# Side-chain choices in a minibinder for a DUF4258 protein

The target is a DUF4258 domain-containing protein from Thermococcaceae.

Target sequence: MKVVEDRDHPKGRIIVIQTDEKKCKILITHHALSRARRWKLSLEELIEAVLYPEEVLTGHHDRFIAHKAENDHIIRVIYEYEHGVPVVVTVYRPCKERYFMGGGVYEDRVLARC

Starting binder sequence: MSPRERIEELLRELKRLLREHPNVSQETFAKLMYIITQTRMAFDAGDERRARELERKFYRLLREAAQ

In silico complex, binder last:
């Protein structure tokens, strides 16, 4: 996976990723970028969780939730689709121990820092 | 087949879809992954009837995506 374009957008940043045979466009909102910095998530870690999730759940407002395990945490990305483009709304890194992997459509457990 | 082997089969079929139909949208991929996740959860809960319903839903969407 290689970032081939990273440009400004009114809502945040448009990232274009070259995988093996195709390009994938992702819009990451200003809020999600701020959250990624607070959780010390790299742009690559965030994008990898969206493109290669270990599980996908749904949330409110027709949003998707991508999970990818990372040591004692998971990377949890909330995103939606606008005109076929994934739009990352927010992200965080809950504790793996306190988070039920694959637990229901609307996960309402309190997430705590490890 | 064990529940784990059934989930692995769904993942292999999704991988095959993406390889054979590279134009499948990321949204369709997310929907298929959601169904796999729900199927795993149903097996973990011991709800085999629900798991089988979800497997059928997966194959239906898989076939639609391959068109």
């Amino acid at each position: 996976m290689k970032v081939v374009e990273d440009r400004d957008h009114p809502k945040g940043r448009i990232i274009v990723i070259q995988t093996d045979e195709k390009k994938c466009k992702i819009l990451i909102t200003h809020h999600a970028l701020s959250r990624a910095r607070r959780w010390k998530l790299s742009l690559e870690e965030l994008i990898e969780a969206v493109l290669y999730p270990e599980e996908v759940l749904t949330g409110h407002h027709d949003r998707f939730i991508a999970h990818k395990a990372e040591n004692d945490h998971i990377i949890r990305v909330i995103y939606e689709y606008e005109h076929g483009v994934p739009v990352v709304v927010t992200v965080y890194r809950p504790c793996k121990e306190r988070y039920f992997m694959g637990g229901g459509v609307y996960e309402d457990r309190v997430l705590a820092r490890c | 087949m064990s529940p784990r082997e059934r989930i692995e089969e769904l993942l292999r079929e999704l991988k095959r879809l993406l390889r054979e139909h590279p134009n499948v949208s990321q949204e369709t991929f997310a929907k298929l992954m959601y169904i796999i996740t729900q199927t795993r959860m149903a097996f973990d809960a011991g709800d085999e009837r629900r798991a089988r319903e979800l497997e059928r839903k997966f194959y239906r969407l898989l076939r639609e995506a391959a068109q």

All structures and effects on binding here are computed, and none has been tested experimentally.

## E27L

What happens when E27, on the binder's second helix, becomes leucine? The modelled interface improves, and this variant becomes the running best. Glutamate rests against target Y81, while leucine also reaches target F64. A hydrophobic side chain plausibly suits these aromatic rings.

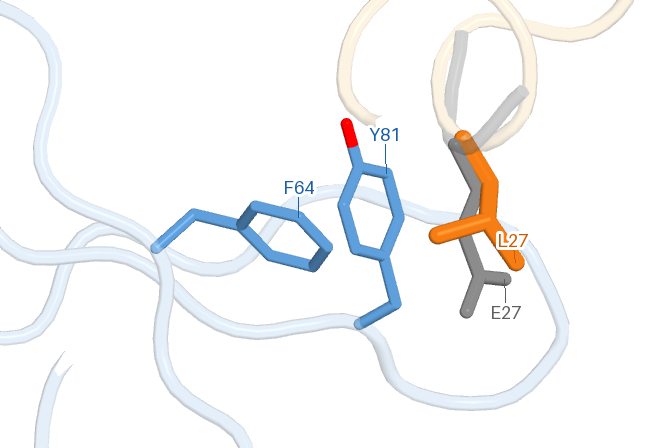
E27L with target F64 and Y81, showing the old side chain in gray, the new in orange and target residues in blue. The close-ups each come from a single predicted structure, whose polar contacts are dashed; the discussion ignores those that don't recur across predictions.

## Q26V

How does valine fare in place of the neighbouring Q26? It ranks far lower and is dropped. Glutamine hydrogen-bonds to the backbone of target V50 and lies against target Y81, to which its own backbone also bonds. The variant cannot be placed reliably, so we can only infer that losing the polar side chain matters.

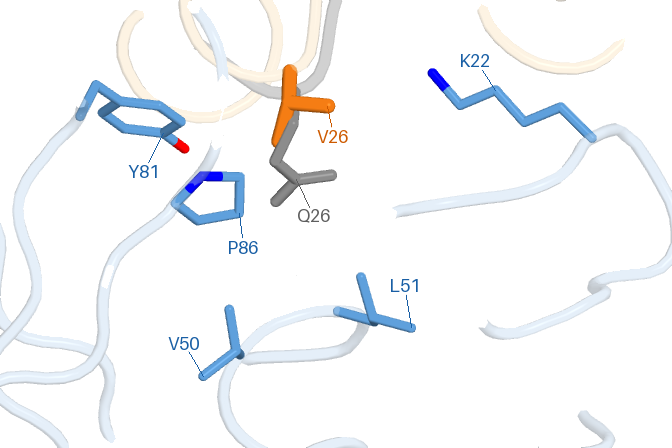
Q26V laid onto the earlier pose, with target V50, Y81 and P86.

## Q26F+L27E+Y34E

What if the second helix takes Q26F+L27E+Y34E together? Predicted binding is much weaker, and the running best stands. The mutations remove the amide that bonds to target V50, the leucine touching target F64, and the ring covering target V56, L57 and T58. No dependable pose emerges, and we cannot apportion the blame.

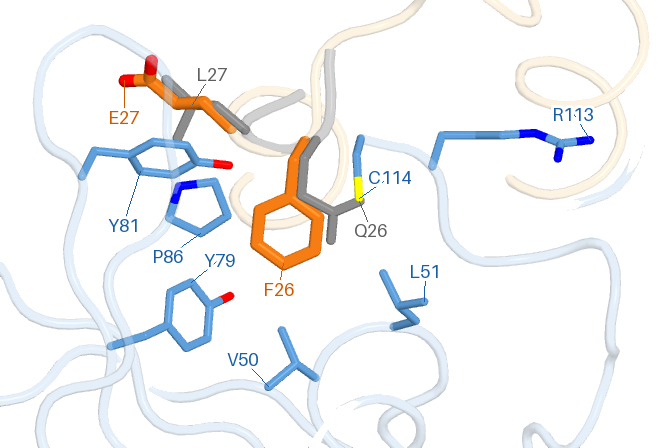
Q26F and L27E, with target V50, Y79, Y81 and P86.

## L27A

Where does alanine at binder position 27 rank against leucine? Far lower, so leucine stays. Alanine still touches target Y81 but loses F64, and farther along the helix, binder M41 parts from target G102. A methyl group is probably too short to span the aromatic pair.

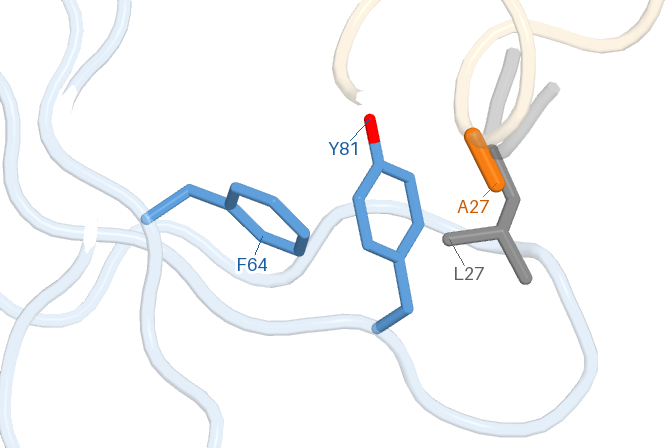
L27A with target F64 and Y81.

## A30M+K31V+M41W

What do A30M+K31V+M41W, all on the second helix, do together? They are predicted to impair binding severely and are discarded. In the running best, A30 sits against target F64 and Y81, K31 grazes F64, and M41 lies on target G102 and G103. Larger residues at 30 and 41 might crowd these surfaces, but without a trustworthy pose or separate mutations, that is conjecture.

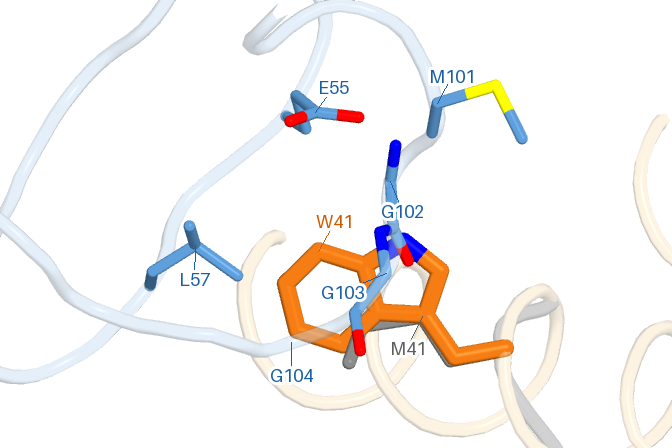
M41W laid onto the earlier pose, with target M101, G102 and G103.

## Y34D

What follows if binder Y34 alone becomes aspartate? The modelled interface deteriorates sharply, and tyrosine is retained. Its ring covers V56, L57 and T58 on a target strand. The variant has no reliable placement, but burying a charge against this largely nonpolar patch would probably be costly.

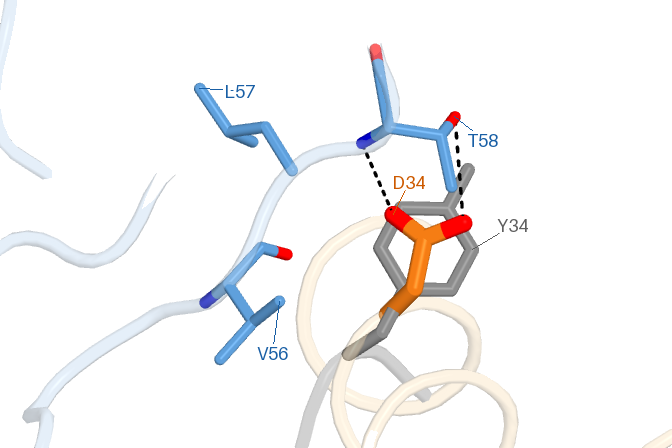
Y34D with target V56, L57 and T58.

## Y34Q

And how does uncharged glutamine do at the same position? It too ranks far below the running best and is set aside, again without a settled pose. Charge therefore seems an incomplete explanation. More likely, the patch around target V56 and L57 prefers a hydrophobic partner.

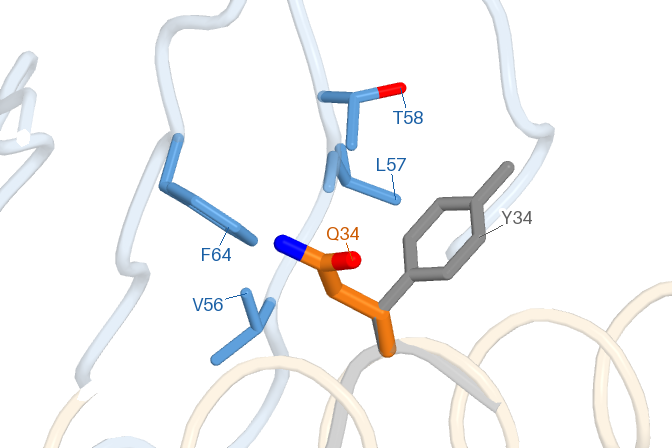
Y34Q laid onto the earlier pose, with target V56, L57, T58 and F64.

## M41Q

What does glutamine do in place of M41, late in the second helix? It is predicted to be harmful, so methionine remains. Methionine lies on G102 and G103 in a target loop, whereas glutamine meets target M101 and the binder shifts. A flexible nonpolar chain may fit better against the exposed backbone of the glycines.

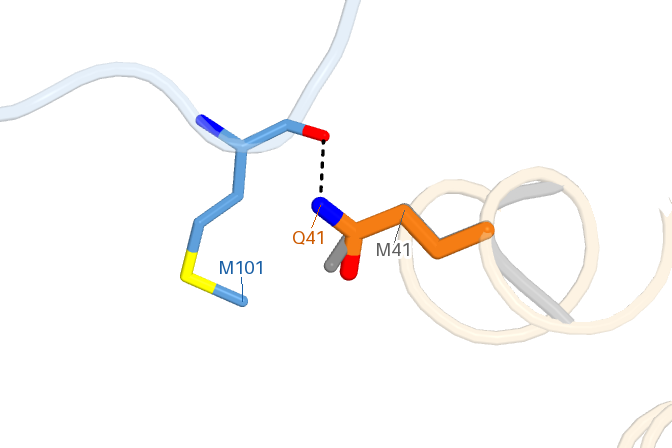
M41Q with target M101, the old binder laid onto the new pose.

## Y34V

How does valine compare with tyrosine at binder position 34? This variant is predicted to bind more tightly and becomes the running best, carrying E27L+Y34V. Valine keeps the contacts with target V56, L57 and T58 and adds F64, although binder M41 loses target G102. Taken with aspartate and glutamine, this suggests that the site rewards nonpolar packing and has no need for a ring.

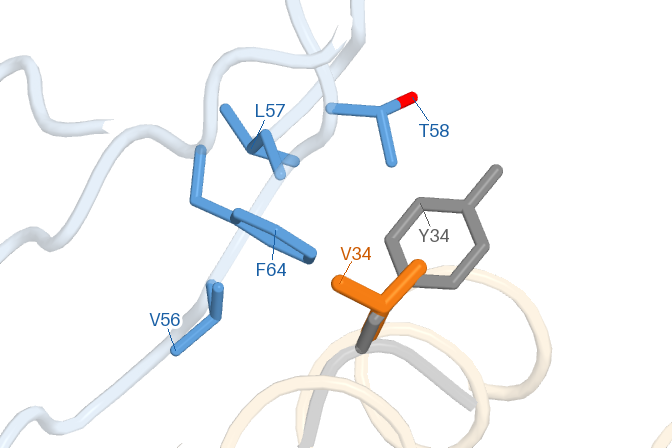
Y34V with target V56, L57, T58 and F64.

## Q26H+L27E+A30S

What comes of Q26H+L27E+A30S, clustered early in the second helix? The modelled interface improves, and all three mutations join Y34V in the running best.

Histidine keeps glutamine's hydrogen bonds, gains another to target Y81, and extends the packing from Y81 to target V50, Y79 and P86. Serine touches target F64 as alanine did, packs against Y79 instead of Y81, and hydrogen-bonds to both tyrosines. Position 27, glutamate once more, gives up F64 but bonds to Y81 through its backbone, while binder K31 settles against F64.

Polar partners for the tyrosines may outweigh the loss of leucine, though no single mutation can take the credit.

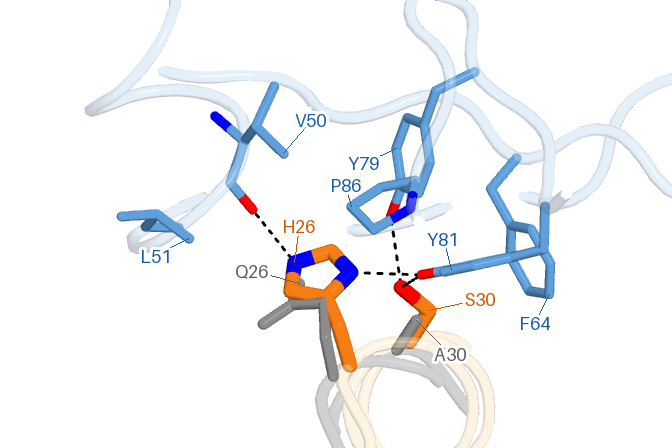
Q26H and A30S, with target V50, F64, Y79, Y81 and P86.

## H26S

What if binder H26 now becomes serine? The mutation is predicted to be harmless but brings no gain, so histidine stays. Serine retains the packing and hydrogen bonds with target Y81 while losing V50, Y79 and P86. The binder shifts, and its E27 loses the backbone bond to Y81. That so much can go at no apparent cost suggests that a polar group engaging Y81 is enough in this setting.

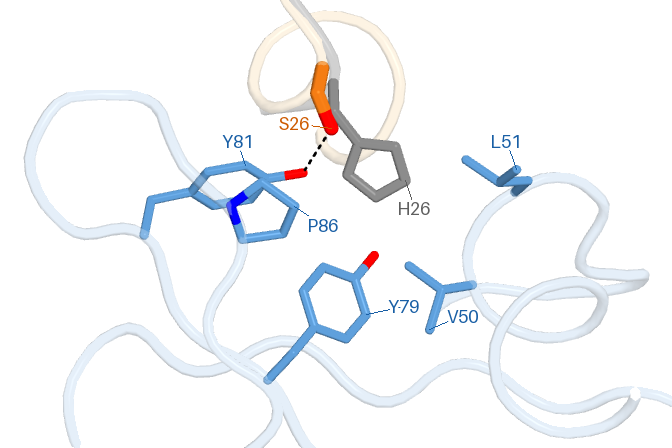
H26S with target V50, Y79, Y81 and P86.

## L11F

How does L11F, on the binder's first helix, affect the ranking? It leaves it about the same and is not adopted. Leucine has no persistent contact with the target, and phenylalanine only brushes target E54, so the position appears peripheral.

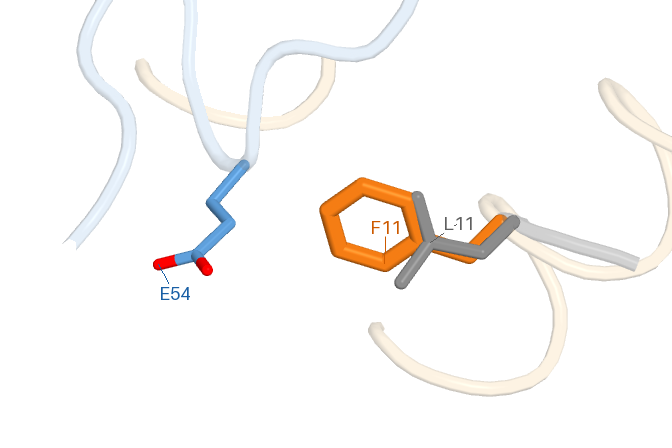
L11F with target E54.

## P22D+V24Y+E27V

What happens when P22D+V24Y+E27V alters a binder loop and the helix after it? The variant ranks far lower and is left behind. In the running best, the backbones of P22 and V24 hydrogen-bond to target K22, and that of E27 to target Y81. New side chains could disturb this backbone geometry, particularly where a rigid proline is lost, but the pose is too uncertain to show a cause.

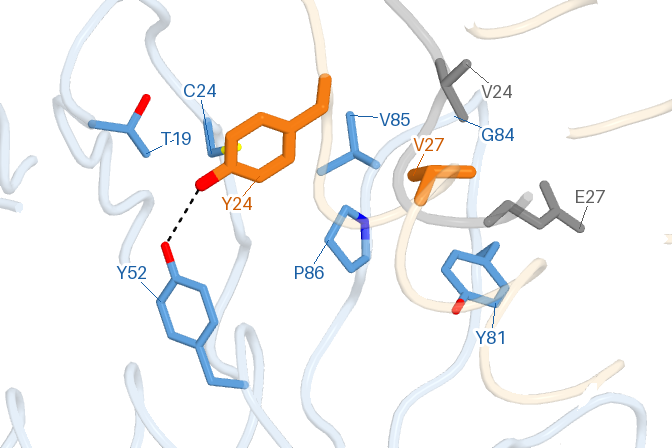
E27V and V24Y, with target Y52, Y81, V85 and P86.

## H26V+M33W+R40M

What is the effect of H26V+M33W+R40M, spread along the second helix? Binding is predicted to be much weaker, and the running best is unchanged. In a shifted pose, valine keeps the packing and backbone bond with target Y81 but loses histidine's other contacts. Tryptophan adds target E54 to methionine's contacts with P53, E55 and V56. R40 only skims target E54 and E55, and its replacement finds no lasting partner. The earlier Q26V result makes valine a suspect, although this variant does not isolate it.

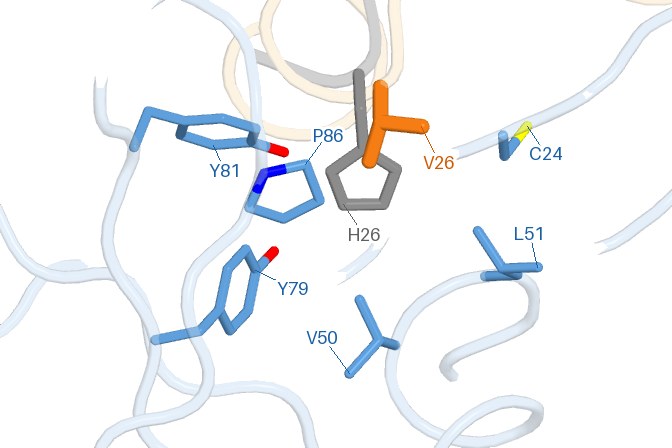
H26V with target V50, Y79, Y81 and P86.

## E27Y

How does tyrosine fare in place of binder E27? The modelled interface deteriorates greatly, so glutamate is kept. Glutamate lies against target Y81 and bonds to it through the backbone, whereas the variant has no well-defined placement. Since leucine helped here earlier, the trouble may be the size and rigidity of the ring.

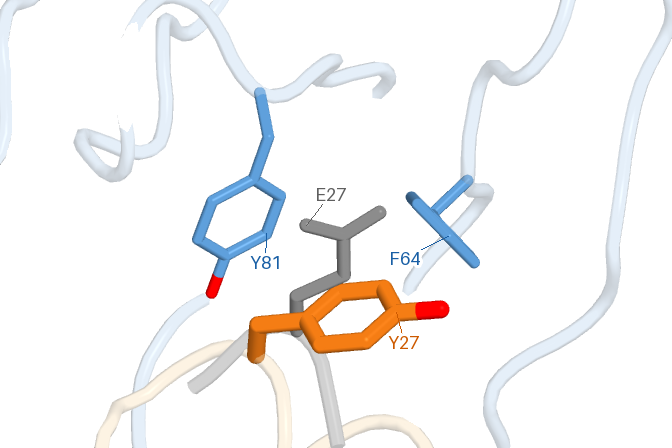
E27Y with target F64 and Y81.

## D44N

What does D44N, which removes a charge at the end of the second helix, do? Predicted binding is essentially unchanged, and the mutation is not carried forward. Neither residue makes sustained contact with the target, which probably explains the indifference.

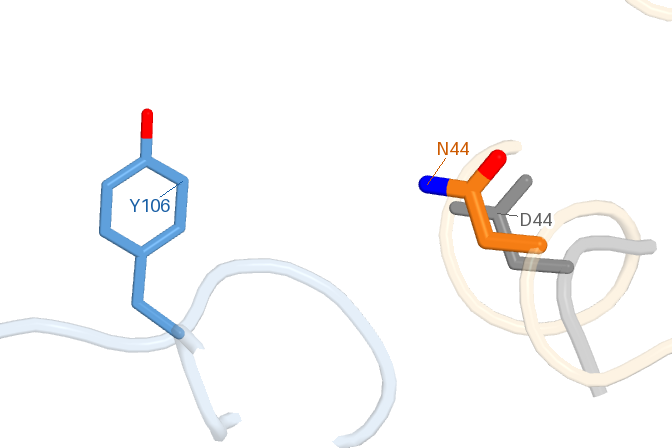
D44N with target Y106.

## The overall best design

The best design carries Q26H+A30S+Y34V relative to the start. It ranks far higher than the start, and its interface is predicted with confidence.

Final binder sequence: MSPRERIEELLRELKRLLREHPNVSHETFSKLMVIITQTRMAFDAGDERRARELERKFYRLLREAAQ

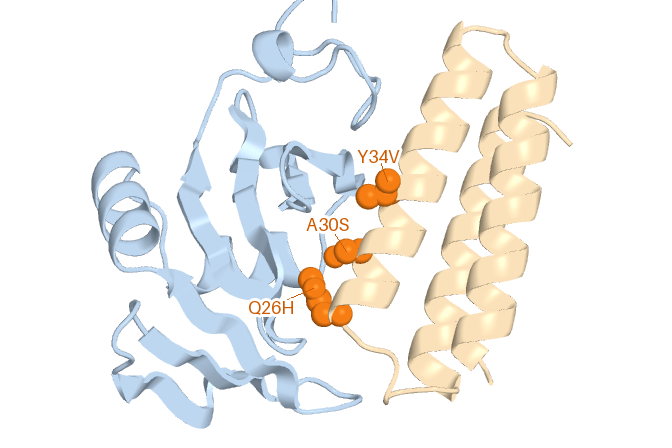
The final complex, with the target pale blue, the binder pale orange and the side chains of Q26H+A30S+Y34V as orange spheres.

## What does this target want from a binder?

The predictions favor a helix that offers hydrogen bonds to target Y79 and Y81 and nonpolar packing to the strand around V56. Binder position 26 does best with a polar side chain, histidine and serine ranking alike. Serine at 30 bonds to both tyrosines, though its benefit is seen only in combination. At 34, compact, hydrophobic valine is preferred to tyrosine. At 27, leucine beats glutamate as a single mutation, but the best design has glutamate alongside H26 and S30, a setting in which leucine is untested.

Around this core, binder F29 and M33 cover target P53, K31 meets target F64, and T37 bonds to the backbone of target V56. Binder M41 rests on target G102, and the loop backbone at P22 and V24 holds target K22.

The predictions disfavor valine at 26, alanine or tyrosine at 27, aspartate or glutamine at 34, and glutamine at 41. Bulkier residues at 30, 33 and 41 and changes to the loop appear only in combinations that rank far lower, so their individual effects remain open.